User: What surface does this minibinder cover on its target, a Rap1a immunity protein domain-containing protein from Rhizobium?

Target: MCAGLLCLPGGPALSKEKKVEFTVGDMLDHADEPRWFSAIVGAGKGIEGANLVMEGTKRPTLYCPPRRLAVTGDQYVRILRGYVEKNPDLAKQEMGSYGWIMAEALADTFPCRD

Starting binder: MFDFFKFKNKEEFEKAMKKESKKFQEIFQESFENGDDLGLSFEEIFLYFYFYTFMQIMYKYFFN

The two are predicted to dock like this:
Amino acid sequence: MCAGLLCLPGGPALSKEKKVEFTVGDMLDHADEPRWFSAIVGAGKGIEGANLVMEGTKRPTLYCPPRRLAVTGDQYVRILRGYVEKNPDLAKQEMGSYGWIMAEALADTFPCRD
Amino acid sequence: MFDFFKFKNKEEFEKAMKKESKKFQEIFQESFENGDDLGLSFEEIFLYFYFYTFMQIMYKYFFN
Repeated sequence: MCAGLLCLPGGPALSKEKKVEFTVGDMLDHADEPRWFSAIVGAGKGIEGANLVMEGTKRPTLYCPPRRLAVTGDQYVRILRGYVEKNPDLAKQEMGSYGWIMAEALADTFPCRD
Repeated sequence: MFDFFKFKNKEEFEKAMKKESKKFQEIFQESFENGDDLGLSFEEIFLYFYFYTFMQIMYKYFFN
């Protein structure tokens, strides 16, 4: 069933597609909340996993962290926030762009110096 | 989960990723609008973002 409260903004445009109201900036604004913190850390760990696959398949890696560094949850948030502060248009990107932005943020923090 | 090696072309993979992305956005919009937990645990949220992000990157490097 259609969720009526989502369909009635009070204008003639009812039930249009969900616009990208939830942005990377919104996620960062709520990063102290456990659910959003878990989301950010999950994305960071997903990029870490992808980075390991790149390495294991002999492809260029996404970023080059120090060998023994375990990036903590707080570090993922700080890395993402710092990158978005340097690139403020990214805060307006829809939540689905979050993975790309995290990967870019990690690469900015841990660049590969070929 | 997603087996990105089984997709025959870029369009099929993009459709699947768009479908998963839409599910995540709906889950988080409902949670945000209700101000409450939608019945998702922290582990479920972690895993959704883990796998979504992982698959998004795998798409880039195995289809682009």

Reply: It covers a mostly helical surface. The binder's second helix lies along target P34 to M54, a stretch rich in glycine and alanine, and reaches a neighboring patch from target M95 to W100. Its first helix meets target F22, H30, R35, W36 and M95. All structures and changes in binding here are predictions, not measurements. Each variant is made from and compared with the baseline, meaning the best design so far.

User: What does F46A do in the binder's second helix?

Reply: It ranks about the same, so the starting design remains the baseline. Phenylalanine lies against target V41, G42 and K45, whereas alanine touches only target S38. The ring appears dispensable in this setting, despite the surface it covers.

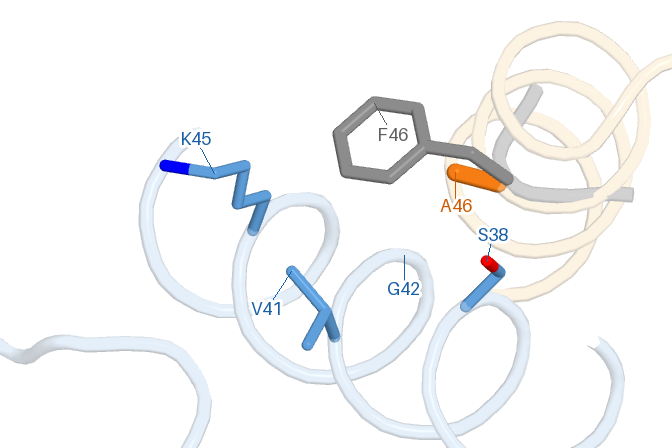
Binder F46A near target S38, V41, G42 and K45, with the old side chain gray, the new one orange and target residues blue. Each close-up shows one of several predicted models, with close polar atoms joined by dashes; only those that persist from model to model count as bonds in the text.

User: And I57L, further along that helix?

Reply: This variant ranks worse and is set aside. Isoleucine sits among target I47, A50, L62 and W100, but with leucine the binder has no reliable placement. The two are equally large and similarly hydrophobic, which suggests that this patch is sensitive to where the side chain branches.

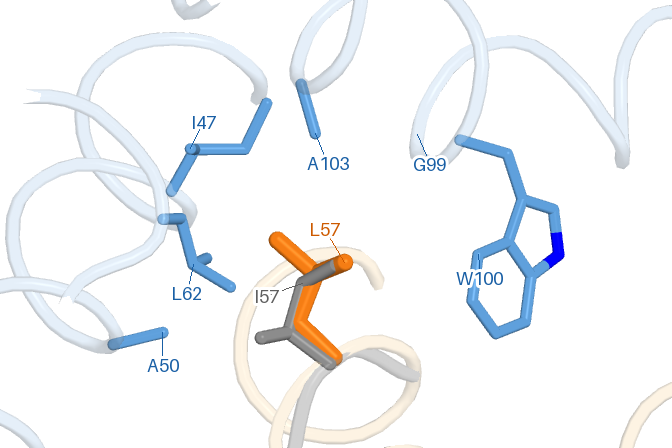
Binder I57L with target I47, A50, L62 and W100.

User: What about D36S+I45V+F54L?

Reply: It is less likely to bind, by the model, and the baseline stays. Originally, binder loop residue D36 grazes target R35, binder I45 rests on target R35, S38 and A39, and binder F54 covers target G49, A50 and V53. The variant's position is uncertain. Shrinking two hydrophobic side chains may loosen the fit, but no single substitution can be blamed.

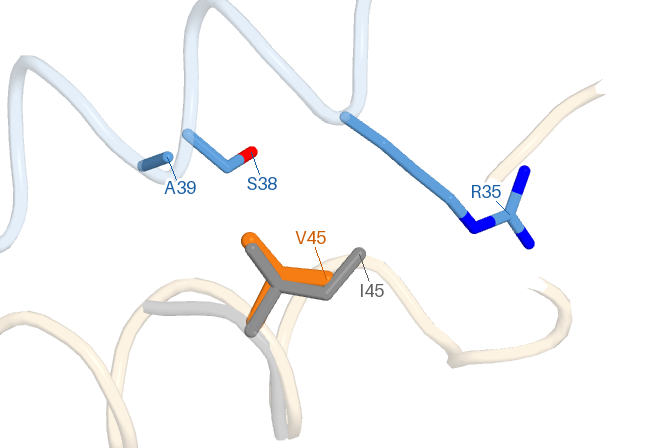
Binder I45V with target R35, S38 and A39.

User: How does E33I+Q56R+I57L fare?

Reply: It is inferior by the score and is dropped. Binder E33 has no consistent partner, while binder Q56 hydrogen-bonds to the backbone of target G96 and leans on target W100. No dependable arrangement emerges for the variant. I57L is unfavorable alone and could account for this, leaving the effects of the other two unknown.

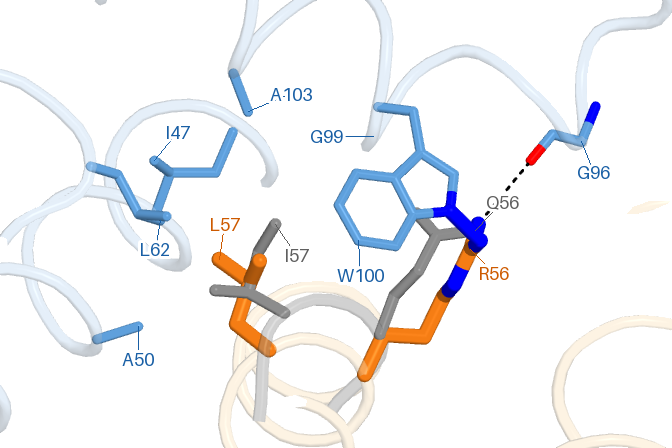
Binder Q56R+I57L with target I47, A50, G96 and W100.

User: What happens with T53Y?

Reply: It is expected to reduce affinity, so threonine stays. Binder T53 faces target A43, I47 and G99, where the two helical patches meet. With tyrosine, the binder cannot be placed with confidence, so there are no new contacts to explain the result.

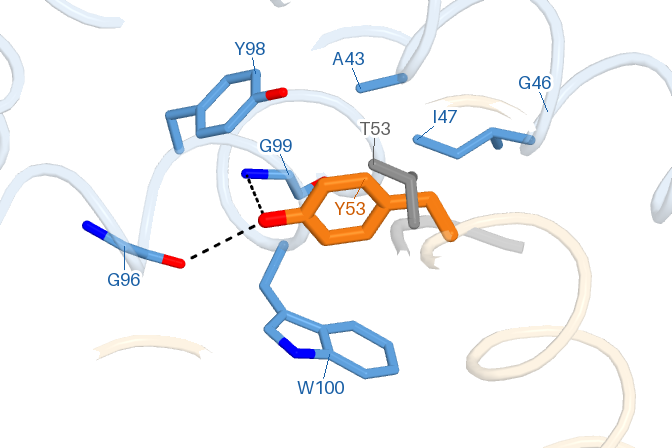
Binder T53Y with target A43, I47, Y98, G99 and W100.

User: And F42D, early in the second helix?

Reply: The modelled interface improves, and this becomes the baseline. Phenylalanine touches target P34 and R35, while aspartate keeps only P34. Elsewhere, binder Q25 gains a hydrogen bond to the backbone of target F22, binder F28 reaches target A39, and binder F46 reaches target S38. A negative charge may suit both the start of a helix and the vicinity of target R35, although no salt bridge from this aspartate is predicted.

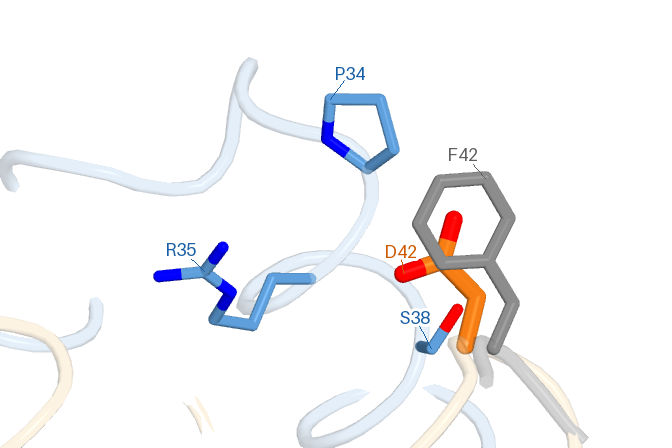
Binder F42D with target P34, R35 and S38.

User: What does S31M+T53W+Y61L do?

Reply: It ranks better, and all three substitutions carry forward. Binder W53 gives up threonine's hydrogen bond to the backbone of target A43, still touches target A43 and G99, and adds target Y98 and W100, with a hydrogen bond to Y98. Binder M31 stays against target R35 and W36 without serine's hydrogen bond, and binder L61 keeps tyrosine's partners, target M54 and L62.

The binder also shifts: its F28 moves from target F22 and A39 to G96 and Y98, its F32 gains target W36, and its Q25 loses the bond to target F22. Tryptophan's shape and ring NH may fit where tyrosine does not, though the backgrounds differ and this variant cannot separate the three effects.

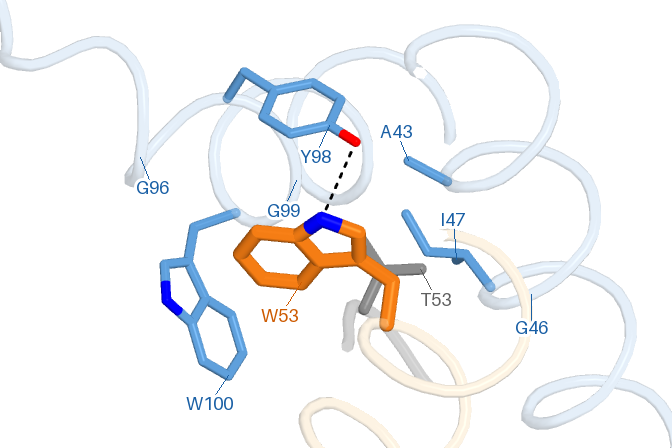
Binder T53W with target A43, Y98, G99 and W100.

User: How about F28L+Y50K+M58L?

Reply: This variant is superior by the score and becomes the baseline. In the first helix, binder L28 keeps target M95 and trades target G96 and Y98 for W36. Binder K50 retains target G42 and K45 but not G46. Binder L58 covers target A50 and V53 as methionine does, and binder F62 gains target V53. Leucine may fit more comfortably beside target W36, but the credit belongs to the group.

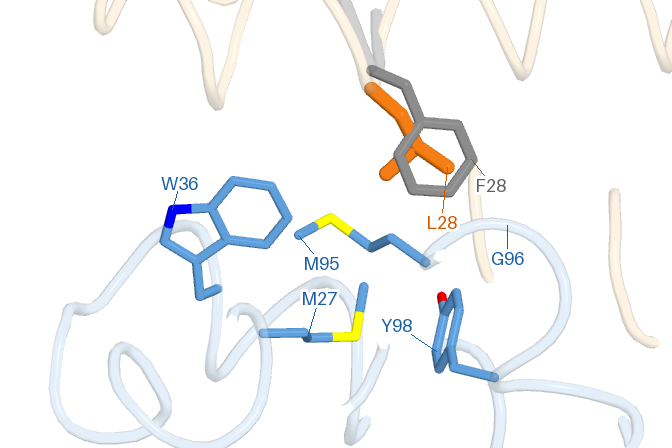
Binder F28L with target W36, M95, G96 and Y98.

User: What comes of L28V+W53T+F62Y?

Reply: The modelled interface deteriorates, so none is kept. The shorter binder V28 loses target W36, and binder T53 touches only target A43 and I47. Binder Y62 keeps target M54 and R59, exchanging target V53 for a hydrogen bond to target T57. Among other adjustments, binder F24 leaves target G96 and binder F32 leaves target M95. Lost packing against aromatic residues plausibly outweighs the new bond.

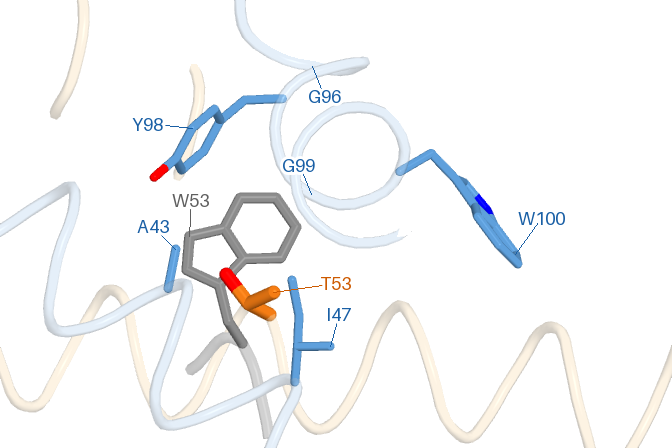
Binder W53T with target A43, I47, Y98 and W100.

User: And W53T alone?

Reply: It ranks worse, and tryptophan stays. Threonine meets target A43 and I47 but gives up target Y98, G99 and W100, including the hydrogen bond to Y98. Binder F46 picks up target S38, evidently without making up the difference. This isolates a benefit of tryptophan, probably from bridging the target's two helical patches.

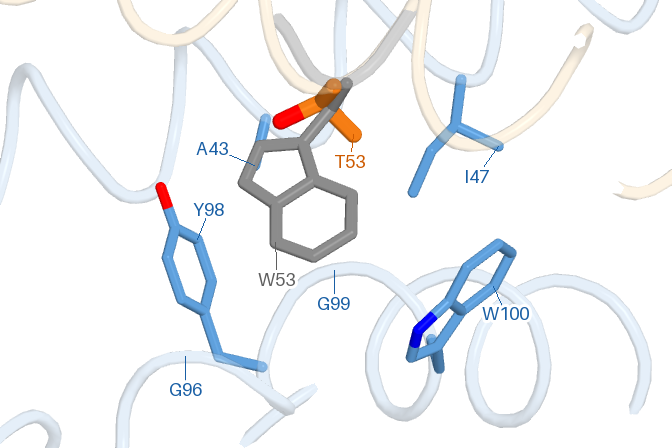
Binder W53T with target A43, I47, Y98, G99 and W100.

User: What about D42F+K50Y+W53T?

Reply: It is far less likely to bind, by the model, and is discarded. Binder F42 regains target R35 but loses a backbone hydrogen bond with target S38, while binder Y50 regains target G46. Binder T53 again lacks the aromatic partners, and binder I57 loses target I47. The drop exceeds that for W53T alone, suggesting that binder D42, K50 or both matter, even though rings there touch more of the target.

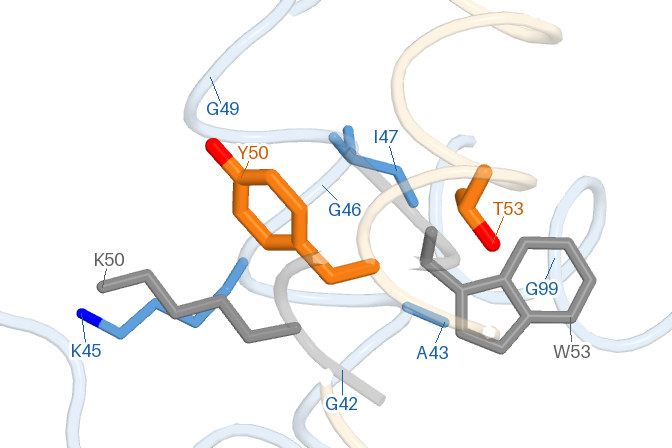
Binder K50Y+W53T with target G42, A43, K45, G46 and I47.

User: How does F49V+K50R+Q56S compare?

Reply: It ranks far worse, leaving the baseline as it is. There, binder F49 spans target A39 and Y98, binder K50 lies along target G42 and K45, and binder Q56 meets target W100. The variant has no trustworthy bound arrangement. Valine and serine may be too short to reach the target's aromatic residues, but arginine could also contribute.

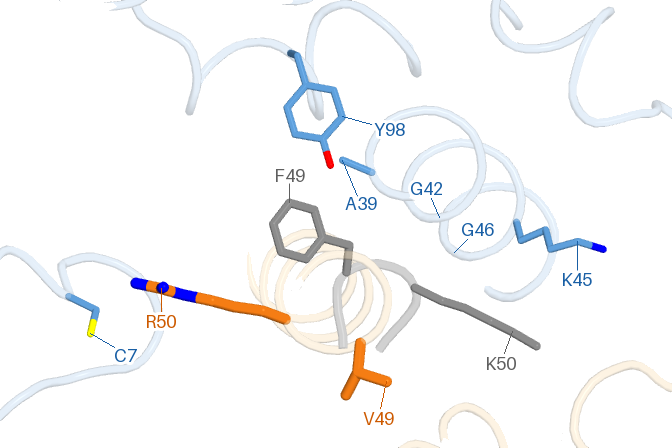
Binder F49V+K50R with target A39, G42, K45 and Y98.

User: What does M31I do in the first helix?

Reply: It is about level by the score, so methionine stays. Isoleucine keeps target R35 but loses target W36, and binder F62 slips off target V53. Neither lost contact seems essential here.

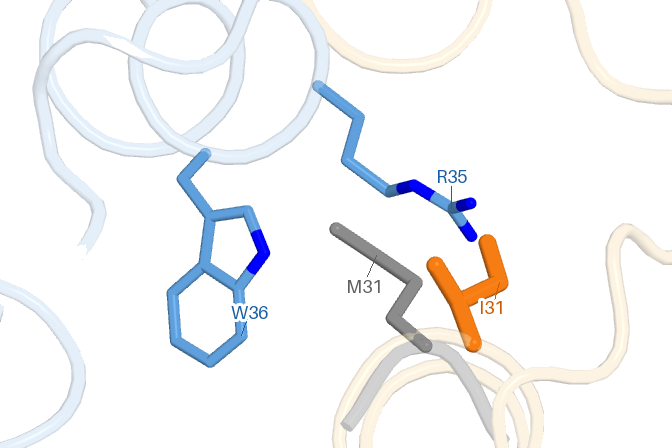
Binder M31I with target R35 and W36.

User: And G35Y, in the loop between the binder's helices?

Reply: Predicted affinity is essentially unchanged, and glycine is retained. Binder G35 makes a backbone hydrogen bond with target R35, whereas tyrosine merely brushes that residue. Binder F62 also loses target V53. The added ring appears to find little to rest against.

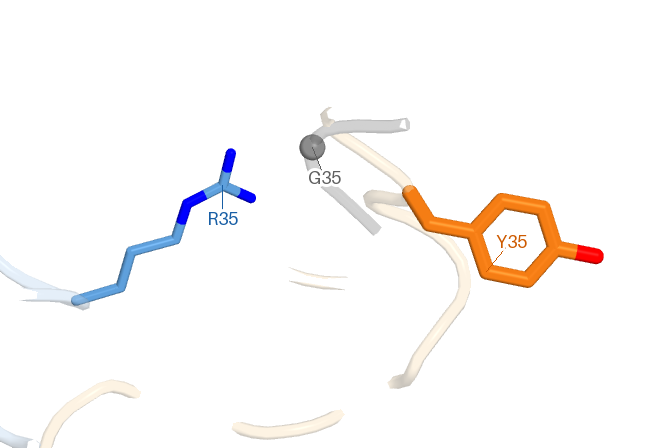
Binder G35Y with target R35.

User: What happens with I45L+W53T+F54M?

Reply: It ranks about the same and is not adopted. Binder L45 keeps target R35 but loses S38 and A39, and binder T53 again meets only target A43 and I47. Binder M54 covers target G46, G49 and A50 without phenylalanine's reach to target V53. Since W53T alone is unfavorable, one or both of the others may compensate, though the contacts do not show how.

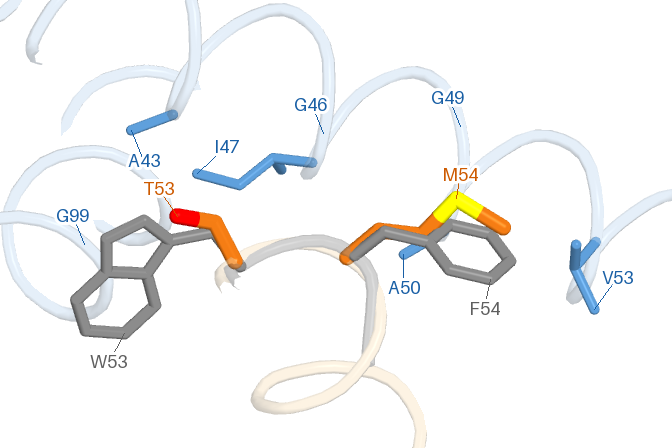
Binder W53T+F54M with target A43, G46, I47, G49, A50 and V53.

User: And F54M by itself?

Reply: It is expected to enhance affinity and becomes the baseline. Binder M54 keeps target G46, G49 and A50 and loses target V53, so no new partner explains the gain. Glycine and alanine leave the target's helix backbone exposed, and flexible methionine may follow that surface more closely than a rigid ring.

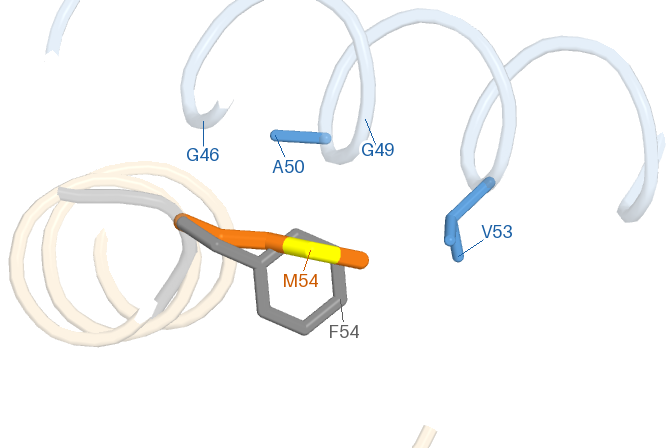
Binder F54M with target G46, G49, A50 and V53.

User: Which design is best overall?

Reply: The one carrying F28L+S31M+F42D+Y50K+T53W+F54M+M58L+Y61L. It ranks far better than the start, and its interface is predicted with confidence.

Final binder: MFDFFKFKNKEEFEKAMKKESKKFQEILQEMFENGDDLGLSDEEIFLYFKFYWMMQILYKLFFN

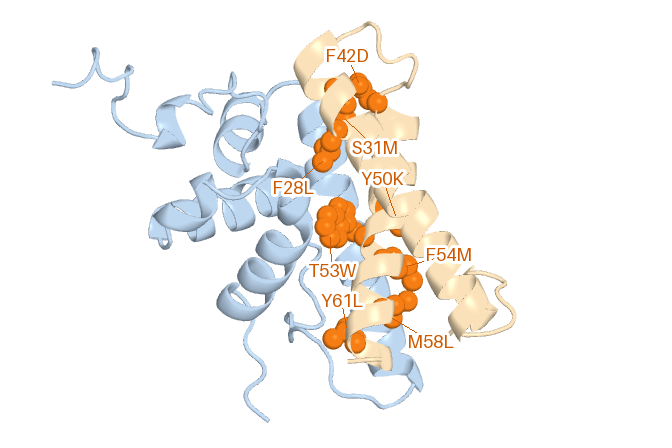
The whole final complex, with the target pale blue, the binder pale orange and side chains that differ from the start as orange spheres.

User: What does this target want from a binder?

Reply: The predictions favor a hydrophobic helix face laid along the target's glycine- and alanine-rich helix and extending to target Y98 and W100. Single substitutions give the clearest preferences on the binder: tryptophan at 53 to span those patches, flexible methionine at 54, isoleucine over leucine at 57, and aspartate over phenylalanine at 42.

Support for binder L28, F49, K50, Q56, L58 and L61 comes only from grouped substitutions, so it is less certain. In the final model, binder L28, M31 and F32 gather around target W36, while binder D36 forms a salt bridge with target R35. Binder positions 31, 35 and 46 each tolerate a substitution with little effect.

The predictions argue against threonine or tyrosine at binder position 53, leucine at 57, and the combinations that shorten 49 and 56 or restore rings at 42 and 50. They favor a side chain's shape and placement over simply touching more of the target.